Side-chain substitutions in a minibinder against a Chitinophaga DUF4440 protein

The surface covered by the binder consisted of β-strands and an adjoining loop of a DUF4440 domain-containing protein from Chitinophaga, where aromatic and aliphatic side chains lay among polar and charged ones. Structures and binding effects alike came from computation, and none should be taken as an experimental observation.

Target sequence: MNLTATASSMIIDFHVDIAKWFRADESLSKDQLLQYFSADFHMEGPGGNTMGLSELAAWLPVAQGSRPDIVITIDKLEVFSTFHHTLAYYEEKQEMKDKTTVRRSSAVFRMEDGKLKWWQLKEEWI

Starting sequence of the 66-residue minibinder: MFKKLRKKLKKFKPGMTPEEREELKELIAEIVEEAEKVPDDIEALWELDLMFHVAKKILVEDEELQ

Folding the sequences together gives this model.
Amino acid sequence: MNLTATASSMIIDFHVDIAKWFRADESLSKDQLLQYFSADFHMEGPGGNTMGLSELAAWLPVAQGSRPDIVITIDKLEVFSTFHHTLAYYEEKQEMKDKTTVRRSSAVFRMEDGKLKWWQLKEEWI
Amino acid sequence: MFKKLRKKLKKFKPGMTPEEREELKELIAEIVEEAEKVPDDIEALWELDLMFHVAKKILVEDEELQ
């Protein structure tokens, strides 16, 4: 398995999927979105809020259809692997009719039961 | 944390000599090696991830000047 290519695809594919979810695209399920993440997932959002997997799962129904005009763009994606982890940096632009935001992200992935999983995420406004 | 690595990284700018480019590549290898040593220290991993990004950005910008 090429771990850096796999993590890169996961980052891109997840952001395609979450944008569809924000737009209420019926082709996706909550379980499909949750499969990207470790059971031990933890994140710090750009406002300093923290969220684990259970909070993410609870948030997804609230998020569905909440941003019907969103476009998400991933930029400056850089990925490297160590023996233990795959680490990524990227920038995420969210565009809506009345608002555009940009955040930078540090993501850490690890292998769990033969599958690469999103373990840690830190986001900051830029 | 990682003050020595940060200090080394700050010395690099686009427009490097071939020798400076090799030194930056060696520094990138050091950043990866430090990440190997801290598998459970998420704060350290985030700092090293950002340093990796900065180092790669300098290399890309330098290549664009060529």

In the starting model, the binder's third helix lay across the strands, while its second helix and the following loop met the target between Phe80 and His85. Each step introduced substitutions into the parent sequence, meaning the best design up to that point, and was judged against it.

Step 1. T17S+W46H+K56V altered a binder loop residue with no steady contact, Thr17, and two residues of helix 3: Trp46, which lay against target Ser106, Val108, Leu121 and Lys122, and Lys56, which touched target Glu78. Against the parent sequence, the variant lost heavily on predicted affinity. It could not be placed reliably on the target. Shrinking the broad indole may have removed important packing, although that substitution was not tested alone.

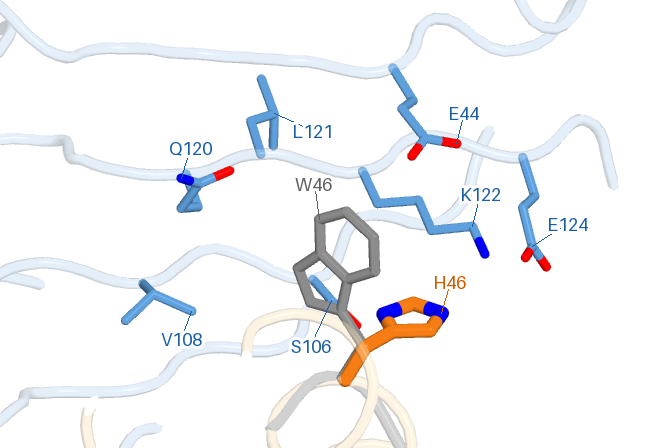
W46H, with the variant laid onto the earlier pose, showing the old side chain in gray, the new in orange, and target residues including Ser106, Val108, Leu121 and Lys122 in blue. Dashes in these pictures mark polar contacts in a single prediction; a bond that most other predictions lack is treated as absent in the text.

Step 2. F52M replaced a helix 3 ring that rested on target Phe80. Predicted recognition of the target was better, and the variant became the parent sequence. Met52 kept the Phe80 contact, while binder His53 gained a hydrogen bond to target Glu78. The flexible methionine perhaps let the helix settle more favorably in this pose.

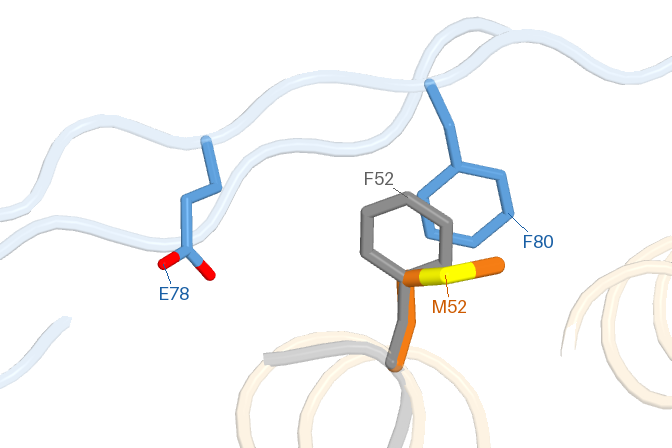
F52M beside target Glu78 and Phe80.

Step 3. E36D+I42L+K57M shortened Glu36 of helix 2, which contacted target Thr82 and Phe83 and hydrogen-bonded to the latter's backbone. In helix 3, Ile42 had touched target Val108 and Gln120, and Lys57 had grazed Glu78. This binder was expected to bind far less avidly than the parent sequence. Asp36 and Met57 preserved the earlier contacts, Leu42 kept only Gln120, and binder Trp46 gained packing. These modest changes did not explain so large a loss.

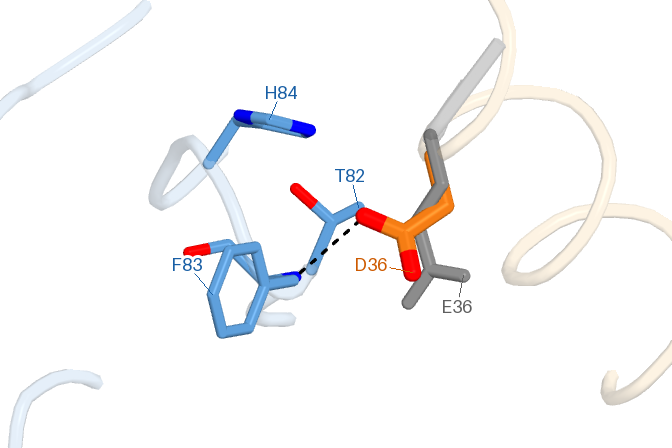
E36D beside target Thr82, Phe83 and His84.

Step 4. E36M+H53A+K56L replaced Glu36 at the target loop, together with two helix 3 residues: His53, which hydrogen-bonded to target Glu78 and leaned on Tyr89, and Lys56, which also met Glu78. Adding these substitutions was predicted to make binding much weaker. No dependable bound arrangement emerged, possibly because hydrogen bonds to both the loop and the strands were removed at once.

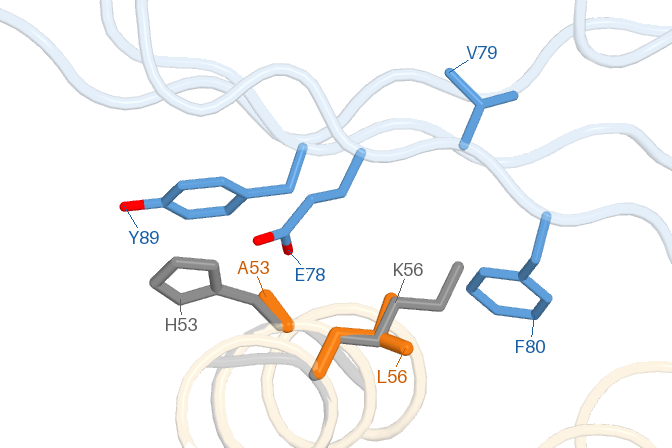
H53A and K56L, laid onto the earlier pose, near target Glu78, Phe80 and Tyr89.

Step 5. D49L+M52F+K56M changed successive turns of helix 3. Asp49 had touched target Leu87 and hydrogen-bonded to Ser106, Met52 had met Phe80, and Lys56 had met Glu78. The variant won on predicted affinity and was carried forward as the parent sequence. In a shifted pose, Leu49 nestled among target Ser106, Ala107, Val108, Gln120 and Leu121; Phe52 reached Phe80, Leu87, Ala88, Tyr89 and Ser106; and Met56 covered Glu78, Phe80 and Tyr89. Binder Glu36 gained hydrogen bonds to target Thr82 and the His84 backbone, although binder residues 42, 45 and 46 gave up some earlier contacts. A continuous nonpolar stripe probably suited the strands better than one flanked by charges. No single substitution could be credited, and the return of phenylalanine suggested that the preference at position 52 might depend on its neighbors.

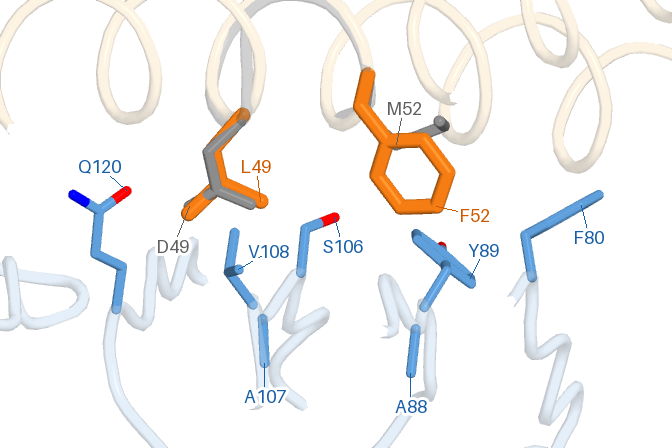
D49L and M52F, with the old binder laid onto the new pose, among target Phe80, Tyr89, Ser106, Val108 and Gln120.

Step 6. A35E+E36A+E61S involved Ala35 of helix 2, which brushed target His85; Glu36, which hydrogen-bonded to Thr82, Phe83 and His84; and Glu61 of helix 3, which formed a salt bridge with target Arg104. Modelled recognition was much poorer. Glu35 made hydrogen bonds to target Thr82 and His85, but Ala36 scarcely reached the loop, Ser61 had no lasting partner, and binder Pro39, Ile42 and Trp46 lost backbone hydrogen bonds. A carboxylate one position earlier apparently could not make up for these combined losses.

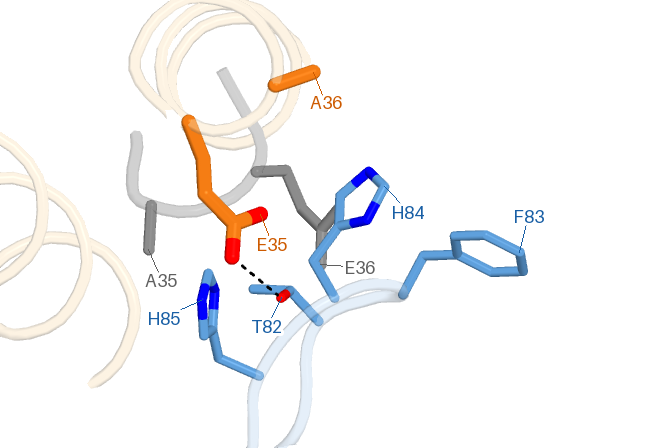
E36A and A35E at the target loop from Thr82 to His85.

Step 7. L45M exchanged a helix 3 leucine lying against target His85 and Trp119. The resulting binder was expected to bind about as avidly as the parent sequence, which was retained. Met45 kept both partners and also reached target Val108 and Gln120. Either nonpolar side chain seemed adequate, and the extra contacts brought no evident benefit.

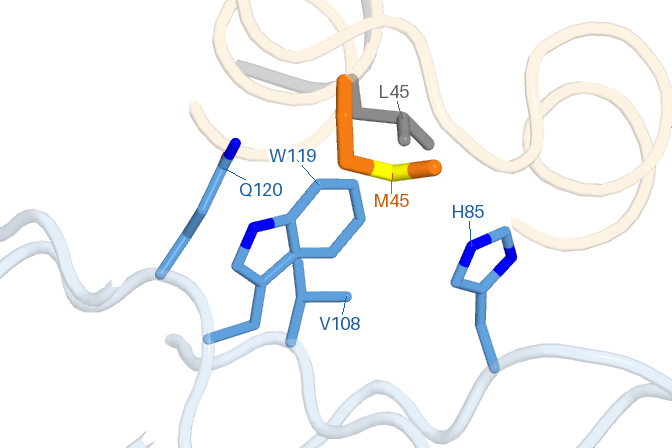
L45M among target His85, Val108, Trp119 and Gln120.

Step 8. L50E put a carboxylate on helix 3 where leucine had touched target Lys122. The substitution made essentially no difference to computed binding and was not adopted. Glu50 gave up that contact and sat near the like charge of target Glu44, so the tolerance suggested that this position contributed little.

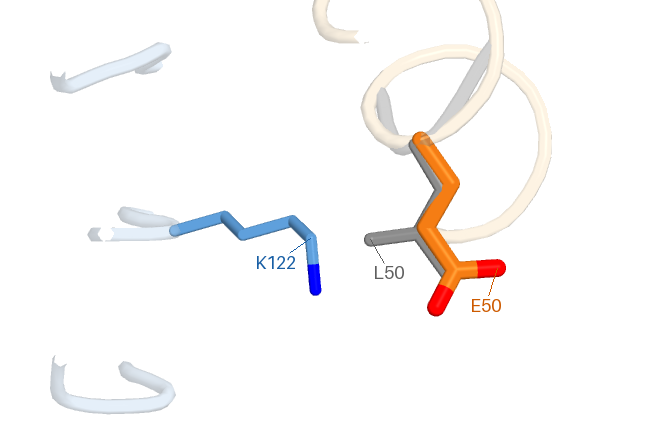
L50E beside target Lys122.

Step 9. E36Y+L50Y+V60W placed aromatic rings at the loop-binding Glu36, at Leu50 beside target Lys122, and at Val60 of helix 3, which contacted target Lys76 and Tyr89. The variant fell far behind the parent sequence in predicted affinity. Tyr50 and Trp60 kept the old contacts, and Trp60 added target Glu78. Tyr36 still lay along the loop but made none of the glutamate's hydrogen bonds, a plausible cause that could not be separated from the added bulk.

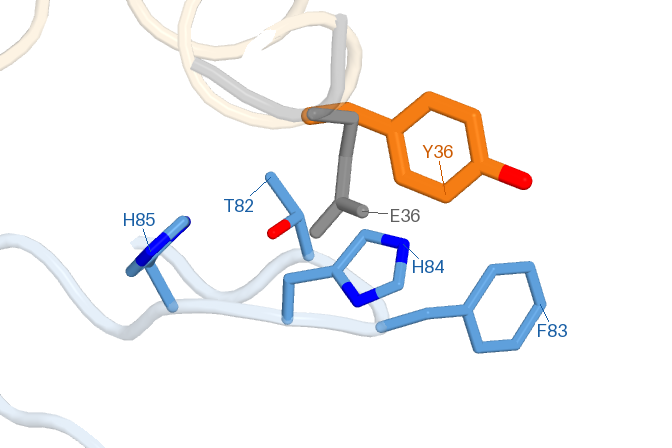
E36Y beside target Thr82, Phe83, His84 and His85.

Step 10. I28W+E36W+K57D replaced Ile28 of helix 2, which touched target Phe80; Glu36 at the target loop; and Lys57, which lay along target Arg104 and formed a salt bridge with Glu124. Recognition was predicted to be far poorer. The binder shifted, with Trp28 still on target Phe80 but binder Val32 parted from it. Trp36 hydrogen-bonded to the loop only through its backbone, and Asp57 lay near the acidic target Glu78. Lost polar pairings and charge repulsion may both have contributed.

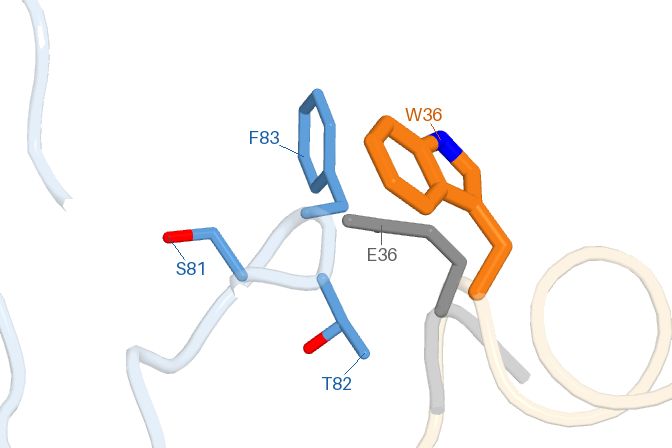
E36W, with the old binder laid onto the new pose, beside target Ser81, Thr82 and Phe83.

Step 11. E64Q neutralized a residue near the end of helix 3 that formed a salt bridge with target Lys76 while lying close to Glu91. The variant tied on predicted affinity, leaving the parent sequence in place. Gln64 made only glancing contact with Lys76. The lost attraction may have been offset by relief of repulsion, or both may have mattered little at this edge.

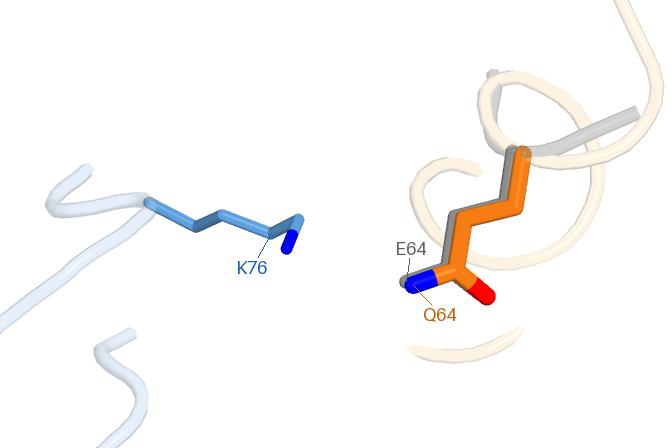
E64Q beside target Lys76.

Step 12. L45M+F52L+M56I varied the nonpolar face of helix 3. Leu45 had met target His85 and Trp119, Phe52 had spanned the patch from Phe80 to Ser106, and Met56 had covered Glu78, Phe80 and Tyr89. This binder was expected to bind less avidly than the parent sequence. Met45 added target Val108, but Leu52 kept only Phe80 and Leu87, and Ile56 no longer reached Glu78. Since L45M alone had been neutral, reduced coverage at position 52, 56 or both was the likelier cause.

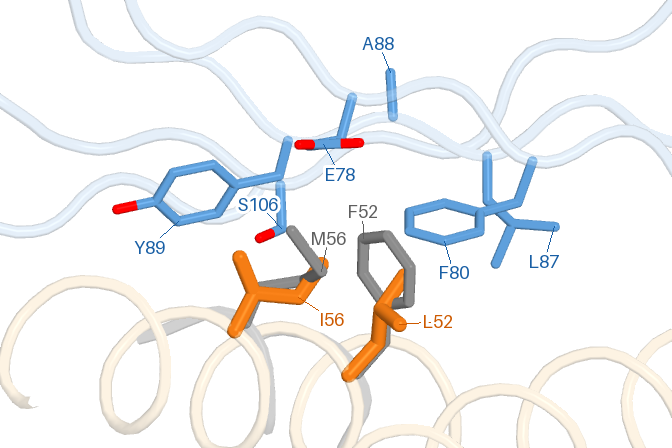
F52L and M56I against target Glu78, Phe80, Leu87 and Tyr89.

Step 13. E33R reversed the charge of a helix 2 residue that only skimmed target Thr82. Predicted binding was about the same, and the parent sequence was kept. Arg33 formed no persistent contact, consistent with a position outside the working interface.

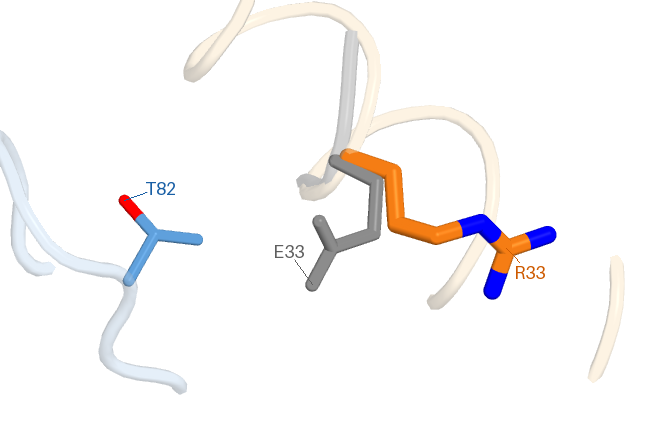
E33R near target Thr82.

Step 14. L49R introduced a charge where Leu49 of helix 3 sat among target Ser106, Ala107, Val108, Gln120 and Leu121. Against the parent sequence, the variant lost on computed affinity. Arg49 hydrogen-bonded to Ser106 and reached Lys122 but left Gln120 and Leu121, while binder Trp46 and His53 lost some of their contacts. Like the original aspartate, arginine offered a hydrogen bond at a site that appeared to favor compact nonpolar packing.

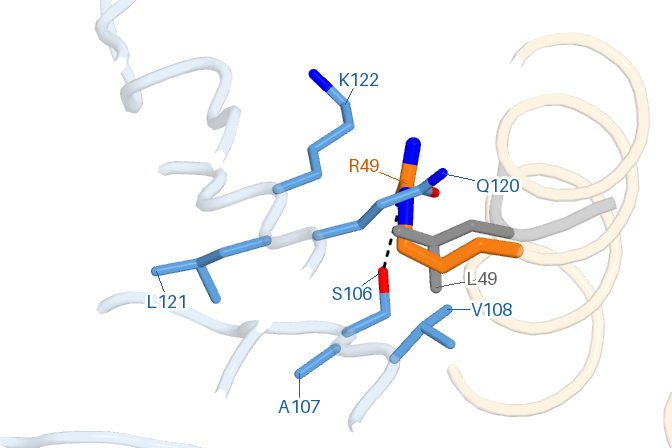
L49R among target Ser106, Ala107, Val108, Gln120, Leu121 and Lys122.

Step 15. L45K+L50F+H53T altered helix 3 at Leu45, which lay on target His85 and Trp119; at Leu50, next to Lys122; and at His53, which contacted Arg104 and Lys122 and hydrogen-bonded to Ser106 and Glu124. Modelled recognition of the target was much poorer. Lys45 and Phe50 hardly reached the surface, Thr53 retained only packing against Ser106, and in a displaced pose binder Glu36 lost its hold on target Thr82. Loss of the histidine's hydrogen bonds and a charge at position 45 were both plausible causes.

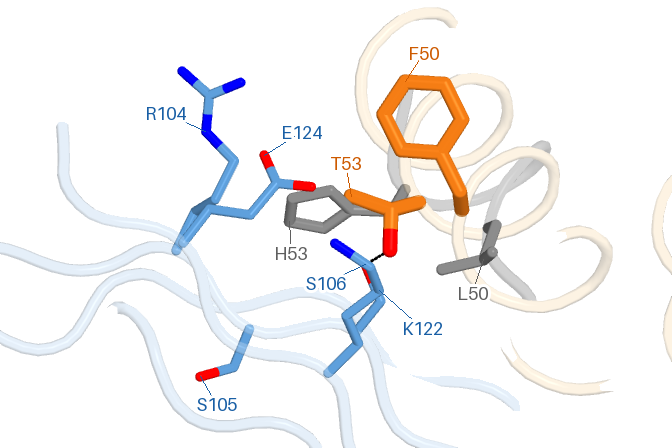
H53T and L50F near target Arg104, Ser106, Lys122 and Glu124.

Step 16. E36D+L45M+E64A shortened the loop-binding Glu36, exchanged Leu45 beside target His85 and Trp119, and removed the Glu64 carboxylate paired with target Lys76. Together these were predicted to leave binding about unchanged, and they were not adopted. Asp36 kept hydrogen bonds to target Thr82 and the Phe83 and His84 backbones, Met45 packed as in step 7, and Ala64 lost contact. A shorter carboxylate seemed sufficient here, which suggested that the loss in step 3 arose from its other substitutions or its different parent.

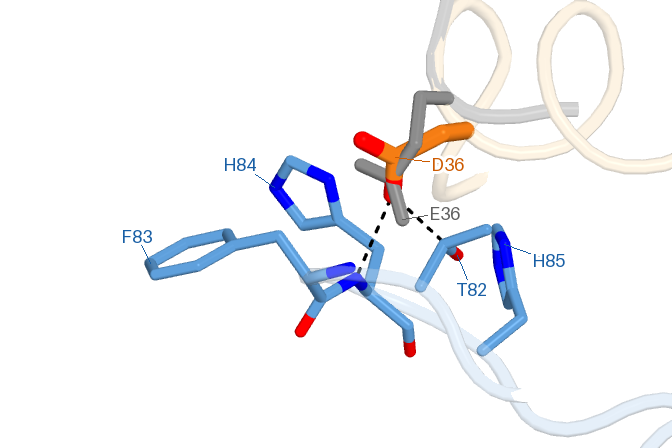
E36D at target Thr82, Phe83, His84 and His85.

The best design overall was that of step 5: MFKKLRKKLKKFKPGMTPEEREELKELIAEIVEEAEKVPDDIEALWELLLMFHVAMKILVEDEELQ

Because position 52 had reverted to phenylalanine, it differed from the start only by D49L+K56M. It was predicted to bind far better than the starting design, and its interface was modelled with confidence.

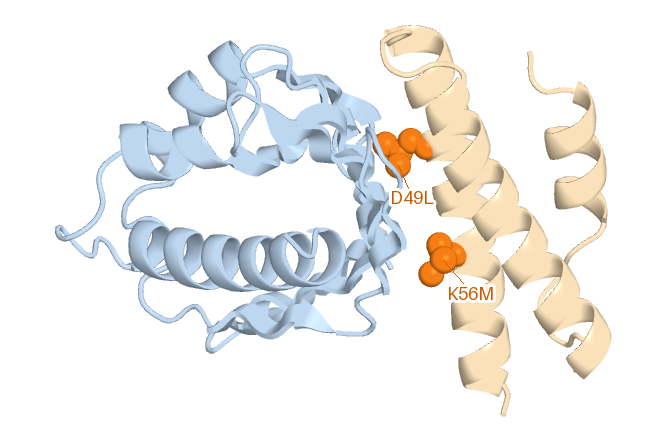
The final complex, with the target in pale blue, the binder in pale orange, and the side chains changed by D49L+K56M as orange spheres.

Taken together, the predictions favored a nonpolar stripe on helix 3, with leucine at 49 against target Ala107, Val108 and Leu121, and phenylalanine at 52 and methionine at 56 over target Phe80 and Tyr89. They also favored a carboxylate at binder position 36, able to accept hydrogen bonds from the target loop at Thr82 to His84. The binder's broad Trp46, hydrogen-bonding His53 and a nonpolar residue at 45 appeared worth preserving, as did the salt bridges from Lys57 and Glu61 to target Glu124 and Arg104. Among these positions, however, only 49 had its final preference supported by a loss from a single substitution. Binder positions 33, 50 and 64 tolerated changes of charge. The predictions disfavored a charge at 49, and combinations that reduced the reach of 52 and 56, shrank 46 or 53, or traded the carboxylate at 36 for a nonpolar or aromatic side chain.